Scientist: The target is the type IV secretion system putative lipoprotein VirB7, from Pseudomonadota.

Its sequence is: MKKYLLTAFFAVFLTACQTLPARGQAEKAQFDQAVSLYQAKNYAQAKQLFEQSTHMKAKRYLGLMYLNGEGVAKDKKQAFAYFKQASEQGDITSQYWLGFCCENGIGTAQNLTQAVGWYKKSAARGDHISQPAIEALKRLNVK

The starting minibinder is: SLQEEIDELAEEYFDLLAIKEYPIKNGMGGSPAAKKFIRKFAKKLKRVAKRLARLEAEYAKLQAQ

A model of the two together, with the target as the first chain:
């Protein structure tokens, strides 16, 4: 579906090596490719690209893969570790998952105080990405 | 921009999908609370998918100009 986006970015190689913005586009393009492979359930190739990626959200996907056993054996502790890394970099969706792990004792001992703390961080932006954490706080009867 | 809105909405869709799928993929989908949770997020996914389809159609229309 997004083939032509990648092709358009290849046309920029004629000015290569002198521009700093081209690196940011390559990182996004590589991350988008990894997400596409993941969505197609090509987990082996997706995992390779996520592990090579410097994109902030790549660790979130690796966390999901270990959480659900996608291309790897399930490993709750590894999933927690990846979500923690992404959460510390400010990934709002990973902050939700880290809260979810703390609430449910997934890869860590159950700790409702820590769960609420991570949900509050995820909820702080208040937009549509924050909504899962906002609803979790509501379910837990937290203002 | 329209492209940025599409990208953000697609990300929301996949975030919600992962949340909905977790209890199913991990054998926790049988309880009444889990079923209510799954239905809630399935409903959210449907709304987000509709919005995404509208924006993608708008994008395609602009590219045809």
């Amino acid at each position: 579906m997004k083939k032509y986006l990648l092709t358009a970015f290849f046309a920029v190689f004629l000015t290569a090596c002198q521009t700093l913005p081209a690196r940011g586009q390559a990182e996004k393009a590589q991350f988008d490719q990894a997400v596409s492979l993941y969505q197609a359930k090509n987990y082996a190739q997706a995992k390779q690209l996520f592990e090579q990626s410097t994109h902030m959200k790549a660790k979130r996907y690796l966390g999901l893969m270990y959480l659900n056993g996608e291309g790897v054996a399930k490993d709750k502790k590894q999933a927690f570790a990846y979500f923690k890394q992404a959460s510390e970099q400010g990934d709002i969706t990973s902050q939700y998952w880290l809260g979810f792990c703390c609430e449910n004792g997934i890869g860590t001992a159950q700790n409702l105080t820590q769960a609420v703390g991570w949900y509050k961080k995820s909820a702080a932006r208040g937009d549509h990405i924050s909504q899962p954490a906002i609803e979790a706080l509501k379910r837990l009867n937290v203002k | 921009s329209l492209q940025e809105e599409i990208d953000e909405l697609a990300e929301e869709y996949f975030d919600l999908l992962a949340i909905k799928e977790y209890p199913i993929k991990n054998g926790m989908g049988g309880s009444p609370a889990a079923k209510k949770f799954i239905r809630k997020f399935a409903k959210k996914l449907k709304r987000v998918a509709k919005r995404l389809a509208r924006l993608e159609a708008e994008y395609a229309k602009l590219q045809a100009q």

Every structure and binding effect we discuss is inferred by computation rather than observed.

Gain, loss or no change from Lys44→Ala, in the binder's second helix?

Colleague: A predicted loss, so the starting design remains the parent sequence. Lys44 forms a salt bridge with the target's Glu135, while alanine makes no lasting contact. In this pose, that charge pair probably helps hold the helix against the target.

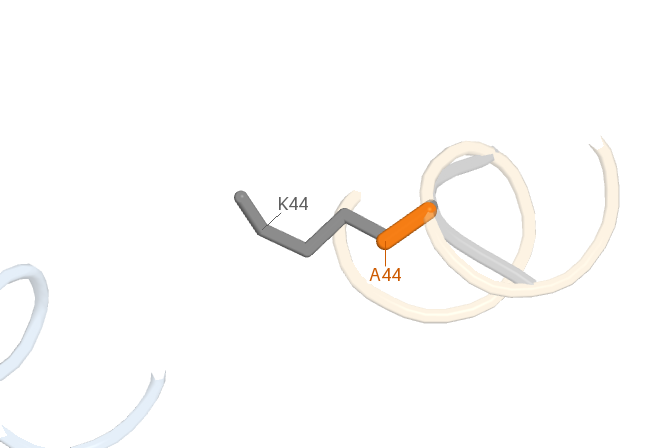
Lys44→Ala, with the old side chain gray and the new one orange; target residues, blue in close-ups, are too distant to appear here. Each close-up shows one of several predicted models, with close polar atoms joined by dashes; the discussion ignores those that don't recur across predictions.

Scientist: We are deciding which designs to keep, so should Asp15→Arg, in the first helix, bind worse than the parent sequence?

Colleague: Yes, far worse in the prediction, and aspartate stays. Asp15 pairs with the target's Arg60 and both hydrogen-bonds to and rests against its Thr93. The variant cannot be placed reliably, plausibly because a long, positive side chain would now face another arginine.

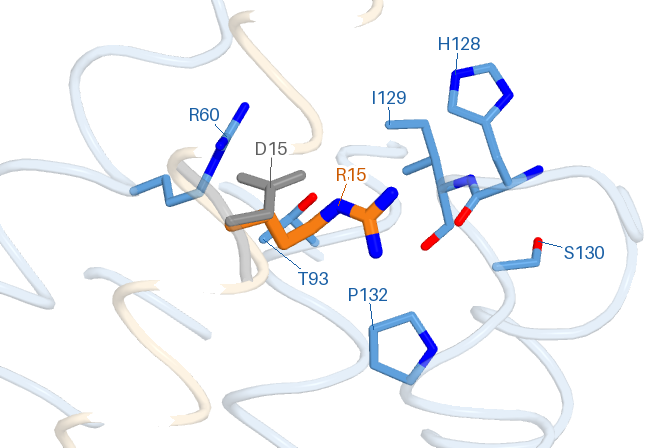
Asp15→Arg, with target residues including Arg60, Thr93 and Ile129.

Scientist: Will the target be bound less tightly after Asp7→Gln, in the first helix?

Colleague: No, more tightly, as modelled, and this becomes the parent sequence. Asp7 only grazes the target's Lys28, and Gln7 lightly brushes its Val35, Ser36 and Gln39. The binder shifts, bringing its loop residue Met28 onto target Phe100 and Asn104. Meanwhile, binder Glu11 loses its salt bridge to target Arg60 and approaches the like-charged Asp32. The benefit may come from the overall repositioning, since glutamine itself touches so little.

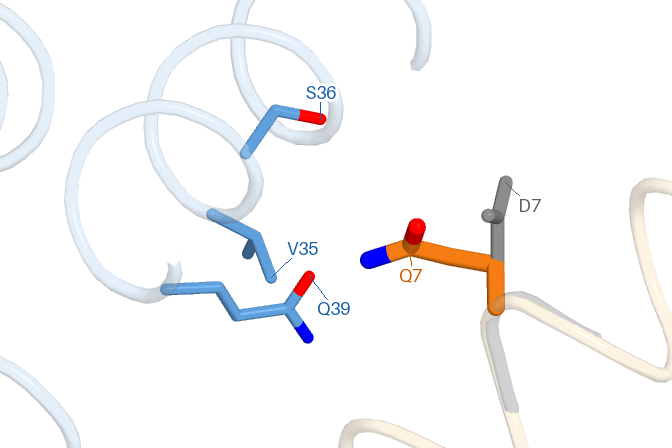
Asp7→Gln, with target Val35, Ser36 and Gln39.

Scientist: True or false: Ile19→Tyr in the first helix, together with Phe37→Tyr in the second, would boost affinity.

Colleague: False; predicted affinity drops sharply, and neither is kept. Ile19 nestles against the target's Tyr96, Trp97 and Pro132, while Phe37 just reaches that Tyr96. No dependable pose emerges for the variant. Tyrosine may be too bulky for the hydrophobic site around position 19, but this design cannot separate the two substitutions.

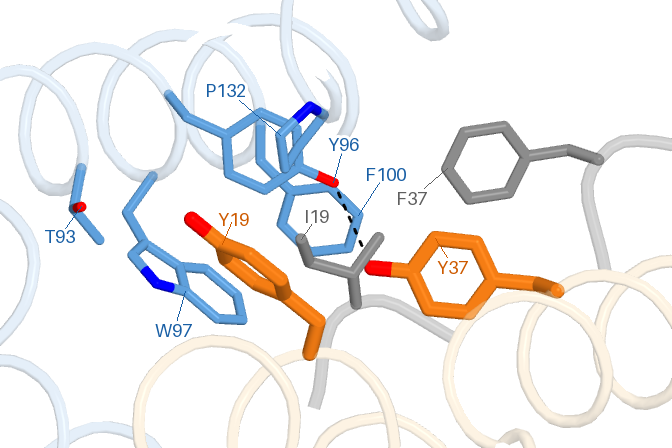
Ile19→Tyr and Phe37→Tyr, with target residues including Tyr96, Trp97 and Pro132.

Scientist: What happens to affinity when Gln7→Glu is introduced into the binder?

Colleague: Computed affinity falls, so glutamine stays. The binder adopts a different pose, exchanging light contacts with target Val35, Ser36 and Gln39 for a salt bridge to target Lys28. Both acidic residues fare worse than glutamine here, suggesting that a neutral side chain suits position 7 even though a charge partner is available.

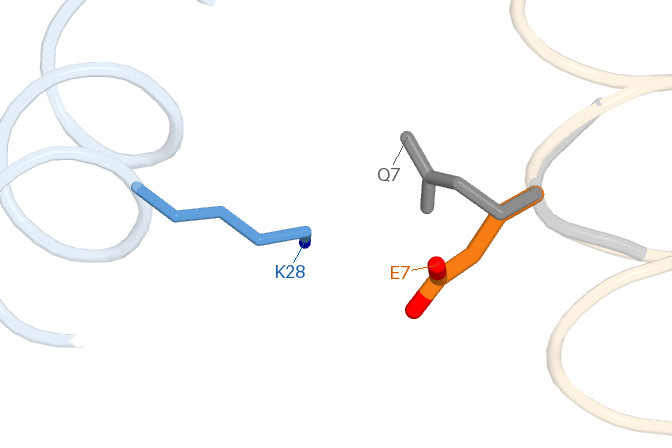
Gln7→Glu, with target Lys28.

Scientist: Gain, loss or no change from Ala10→Thr, in the first helix?

Colleague: A large predicted loss, and we keep alanine. Ala10 skims the target's Gln39, whereas threonine finds no steady partner. The binder shifts and its Met28 leaves target Phe100 and Asn104, although some polar contacts form elsewhere. Threonine's branched side chain is less comfortable in a helix, which may contribute, but the contacts do not explain so large an effect.

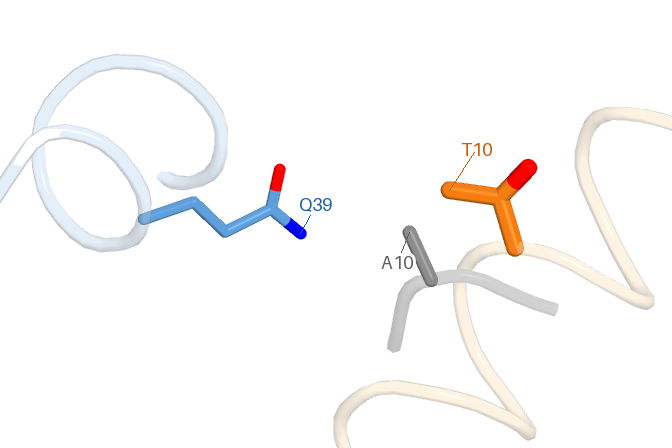
Ala10→Thr, with target Gln39.

Scientist: Should a design with Glu12→Gln and Tyr22→Met, both in the first helix, bind worse than the parent sequence?

Colleague: Yes, it is expected to bind much worse, so both are dropped. Gln12 sits more firmly against the target's His128 than Glu12 does. Met22 retains tyrosine's contacts with target Leu67, Trp97 and Phe100 but misses Ile106, and the shifted binder's Asp15 comes off target Thr93. Losing the broad aromatic ring is a plausible cause, though neither substitution is tested alone.

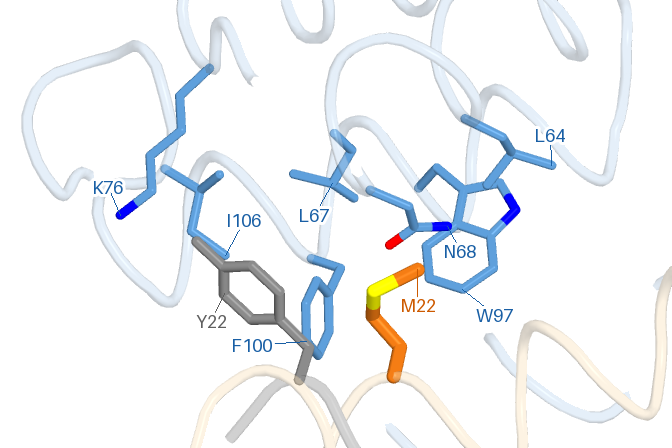
Tyr22→Met, with target residues including Leu67, Trp97, Phe100 and Ile106.

Scientist: Will the target be held less tightly after Asp15→Ile?

Colleague: Yes, less tightly by prediction, so Asp15 remains. Isoleucine lies against target Thr93 and Ile129 but cannot form the salt bridge to Arg60. As the pose shifts, binder Glu11 takes over that arginine and Met28 loses its packing. Aspartate leads, isoleucine follows and arginine does most harm, as one would expect beside a positive charge.

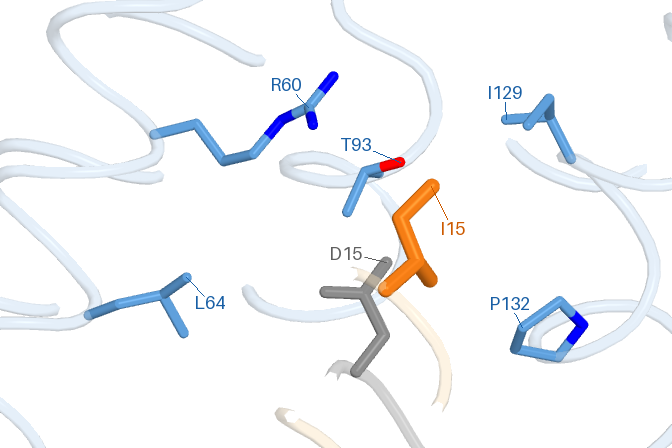
Asp15→Ile, with target residues including Arg60, Thr93 and Ile129.

Scientist: True or false: Tyr22→Arg would raise the binder's affinity.

Colleague: False; modelled affinity goes down steeply, and tyrosine stays. Tyr22 covers the target's Leu67, Trp97, Phe100 and Ile106, while the arginine design has no trustworthy placement. A charged group is probably costly to bury on so hydrophobic a patch.

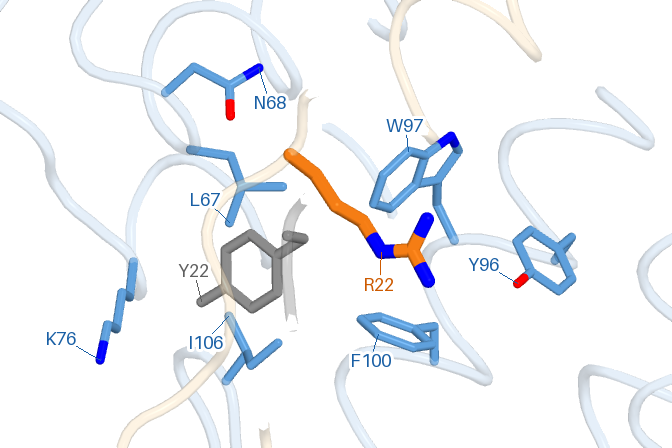
Tyr22→Arg, with target residues including Leu67, Trp97, Phe100 and Ile106.

Scientist: What happens to affinity with Ala57→Glu, late in the second helix?

Colleague: Predicted affinity holds about steady, and the parent sequence is unchanged. Ala57 has no stable contact, and glutamate only brushes target Tyr4. Binder Tyr13 and Glu56 also meet target Leu5 and Ala8, respectively, but these additions near the target's N-terminus seem to count for little.

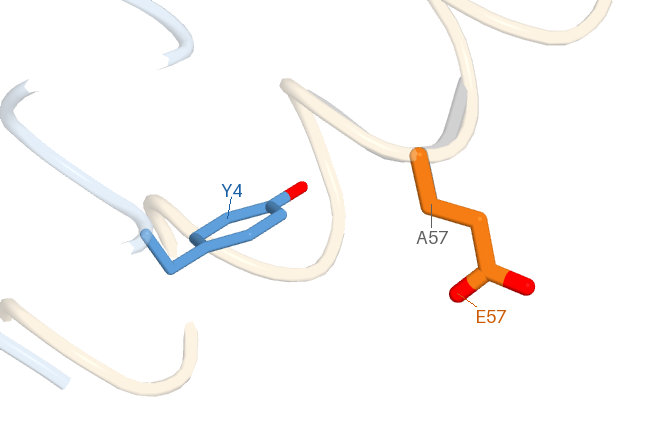
Ala57→Glu, with target Tyr4.

Scientist: Gain, loss or no change from Tyr22→Ile?

Colleague: A heavy computed loss, so Tyr22 is retained. The variant's pose is too uncertain to show what replaces the ring against target Leu67, Trp97, Phe100 and Ile106. Hydrophobicity alone appears insufficient: the designs with methionine, arginine and isoleucine all suffer, pointing to a need for tyrosine's reach and flat shape.

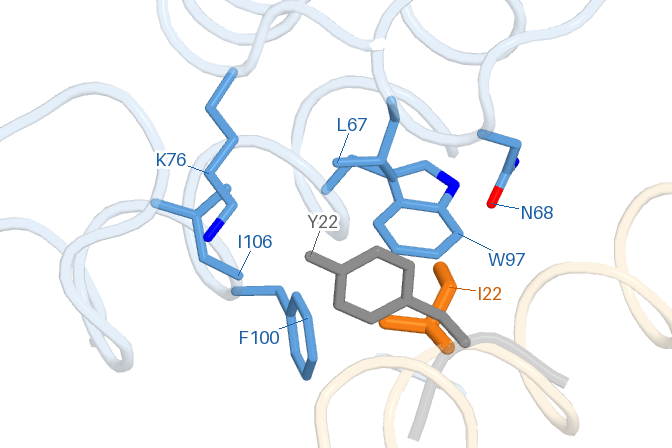
Tyr22→Ile, with target residues including Leu67, Trp97, Phe100 and Ile106.

Scientist: In choosing what to keep, should we expect Ile19→Leu to bind worse than the parent sequence?

Colleague: Yes, far worse according to the prediction, and isoleucine stays. Ile19 fits against target Tyr96, Trp97 and Pro132, but in the shifted pose leucine merely grazes target Gln39. Binder Asp15 and Met28 lose their packing too. Since leucine and isoleucine are the same size, the site presumably cares where the side chain branches.

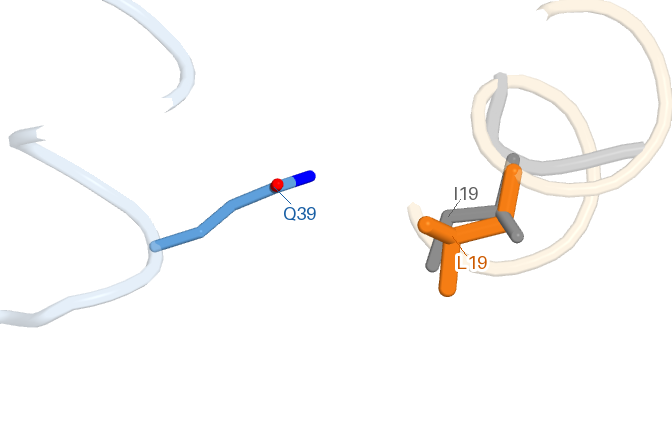
Ile19→Leu, with target Gln39.

Scientist: Will the target be bound less tightly after Glu11→Tyr, in the first helix?

Colleague: No, it is predicted to be bound more tightly, making this the parent sequence. Glu11 has a salt bridge to target Lys57 but lies near the negative Asp32. Tyrosine instead hydrogen-bonds to that aspartate and presses against target Phe13, Phe31 and Val35. With the accompanying shift, binder Gln7 gains hydrogen bonds to target Lys28 and Asp32. Relieved repulsion and added packing probably outweigh the lost salt bridge.

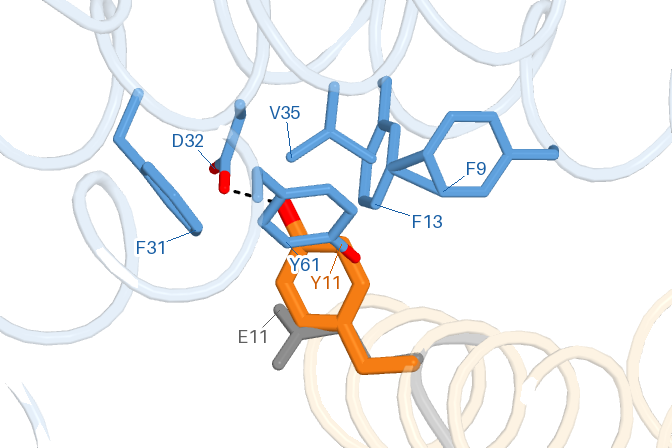
Glu11→Tyr, with target residues including Phe13, Phe31, Asp32 and Val35.

Scientist: True or false: Tyr13→Phe with Phe14→Gln, in the binder's first helix, would boost affinity.

Colleague: False; computed affinity goes down, and neither is carried forward. Position 13 loses its contact with target Leu5, as does binder Leu52. Phe14 lies against target Phe9, Val35 and Gln39, whereas glutamine keeps only Gln39, adding a hydrogen bond to it. Reduced hydrophobic contact could explain the decline, and either substitution could be responsible.

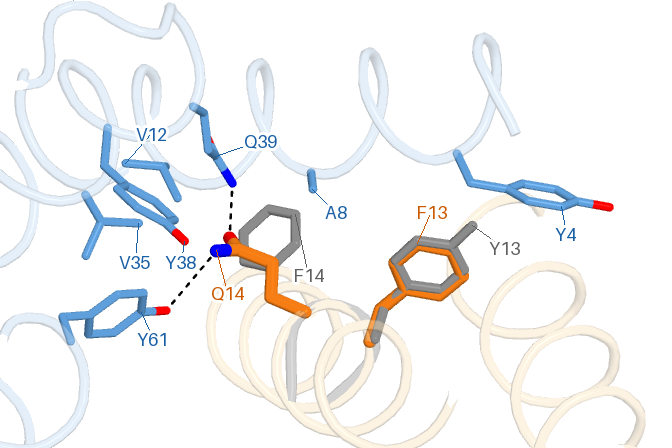
Tyr13→Phe and Phe14→Gln, with target residues including Val35, Tyr38 and Gln39.

Scientist: What happens to affinity when Phe41→Met and Lys44→Val enter the second helix?

Colleague: Predicted affinity rises, and both join the parent sequence. Phe41 contacts target Pro132 and Glu135, while methionine contacts Gln131 and Pro132. Lys44 has no steady partner by this stage, so valine sacrifices no salt bridge, unlike the earlier alanine, and it settles against target His128 and Gln131. Binder Glu8 and Glu12 gain salt bridges to target Lys57 and Arg125, respectively, though binder Tyr11 and Phe14 lose some packing. The pair may improve the fit around the target's His128 helix, but neither can take sole credit.

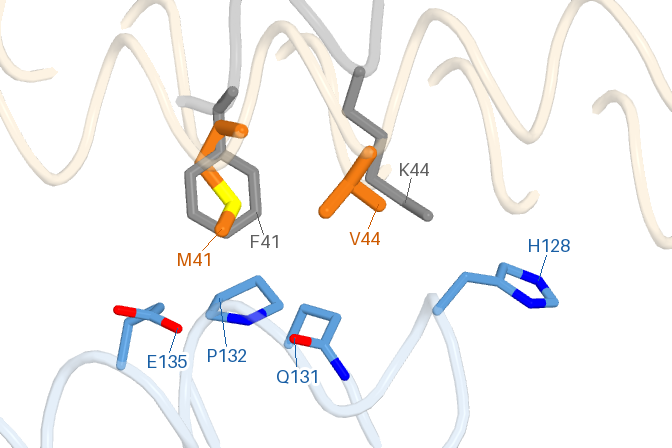
Phe41→Met and Lys44→Val, with target His128, Gln131, Pro132 and Glu135.

Scientist: Gain, loss or no change from Phe14→Gln with Gln63→Leu, near the binder's C-terminus?

Colleague: Essentially no change is predicted, so the parent sequence stands. Phe14 now only skims target Gln39, and glutamine skims Leu5 and Gln39. Neither residue at position 63 engages the target. Phe14→Gln may be tolerated here because the ring has little packing left to lose.

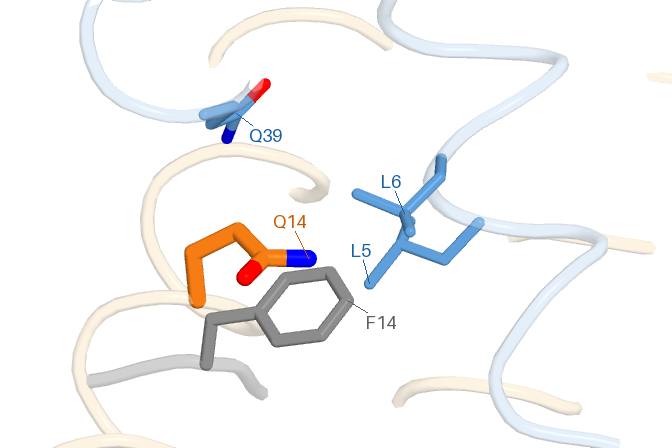
Phe14→Gln, with target Leu5, Leu6 and Gln39.

Scientist: Should the design with Leu16→Tyr, in the first helix, bind worse than the parent sequence?

Colleague: Yes, worse as modelled, and leucine is kept. Leu16 sits against target His128, Ile129 and Pro132. Tyrosine keeps only the Pro132 packing and hydrogen-bonds to the His128 backbone. The binder shifts, gaining some contacts elsewhere, but its Leu9 leaves target His128 and its Glu12 parts from target Arg125. The larger ring seems to disturb a close fit.

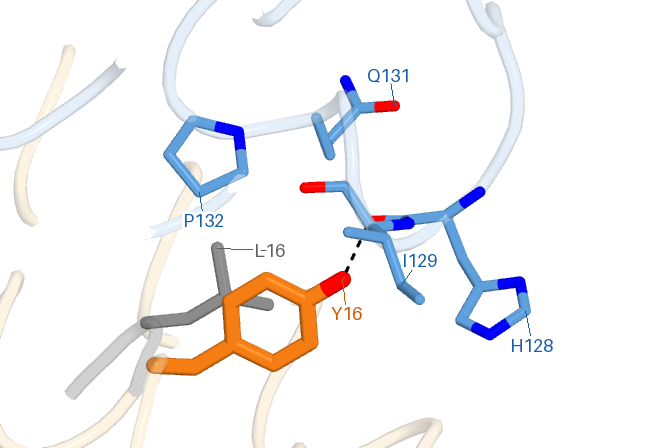
Leu16→Tyr, with target His128, Ile129, Gln131 and Pro132.

Scientist: Will the target be held less tightly after Leu9→Lys, in the first helix?

Colleague: No, about equally tightly by prediction, and Leu9 stays. Leucine rests on target His128, which lysine scarcely reaches. Binder Glu12 loses its hold on target Arg125 and His128, while binder Asp15 gains a hydrogen bond to target Thr93 and contact with Ile129. These changes may roughly cancel.

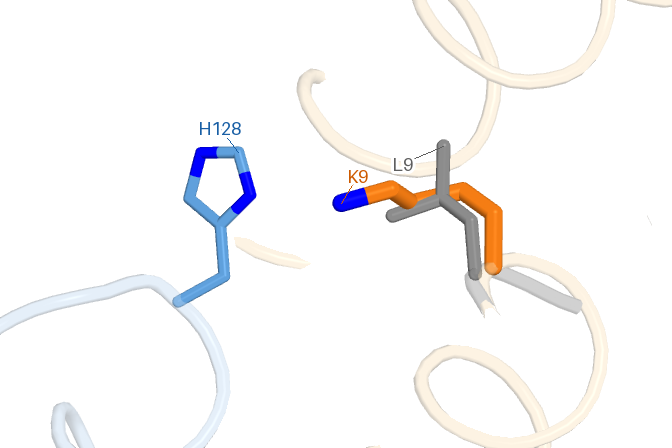
Leu9→Lys, with target His128.

Scientist: True or false: Met41→Gln would boost the binder's affinity.

Colleague: False; expected affinity stays about level, and methionine remains. Glutamine retains contact with target Pro132 but loses Gln131, and a shift brings binder Lys40 near the like-charged target Lys138. All three residues tried at position 41 reach Pro132, which may be most of what is needed there.

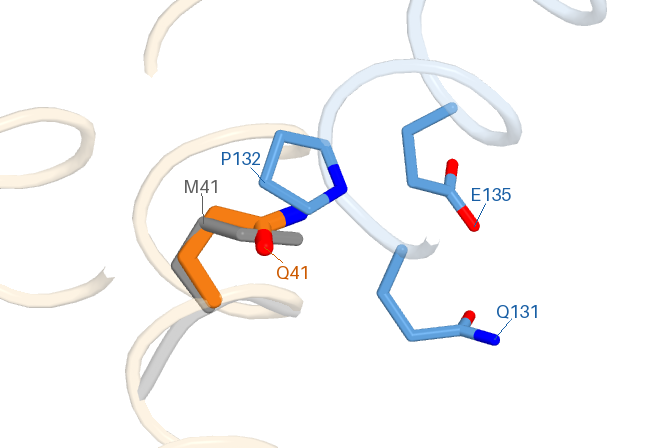
Met41→Gln, with target Gln131, Pro132 and Glu135.

Scientist: Which design comes out best overall?

Colleague: The one carrying Asp7→Gln, Glu11→Tyr, Phe41→Met and Lys44→Val. It is predicted to bind far better than the start, with a confidently modelled interface.

Its sequence is: SLQEEIQELAYEYFDLLAIKEYPIKNGMGGSPAAKKFIRKMAKVLKRVAKRLARLEAEYAKLQAQ

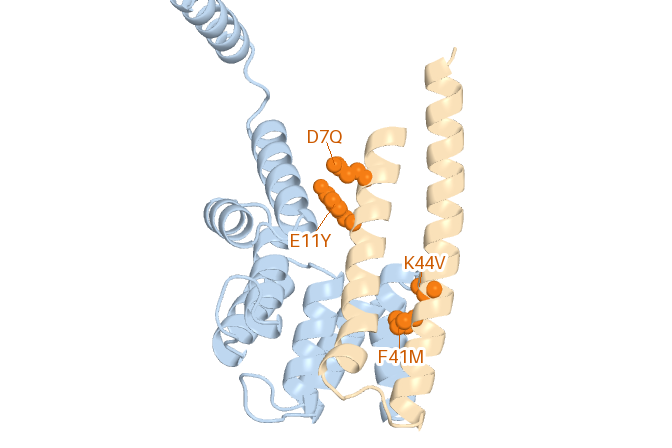
The whole final complex, with the target pale blue, the binder pale orange and the side chains that differ from the start as orange spheres.

Scientist: What does this target want from a binder?

Colleague: The predictions favor a first helix that carries most of the interface through closely matched side chains. Asp15 supplies a negative charge for target Arg60, and Leu16 fits against target His128, Ile129 and Pro132. Ile19 offers a branched hydrophobic shape to target Tyr96 and Trp97, and Tyr22 lays an aromatic ring across target Leu67, Trp97 and Phe100. Near target Asp32, the preference is for neutral hydrogen-bonding residues, Gln7 and Tyr11, with the tyrosine also covering hydrophobic surface. On the second helix, Met41 and Val44 are favored together against target His128, Gln131 and Pro132, although position 41 also accepts glutamine. Binder positions 9, 57 and 63 tolerate the substitutions tried.

The predictions argue against acidic residues at binder positions 7 and 11, threonine at 10, loss or reversal of the charge at 15, a bulky ring at 16, reshaping Ile19 and removing the ring at 22. They also suggest that a new salt bridge or hydrogen bond is a poor trade when it displaces the binder from these contacts.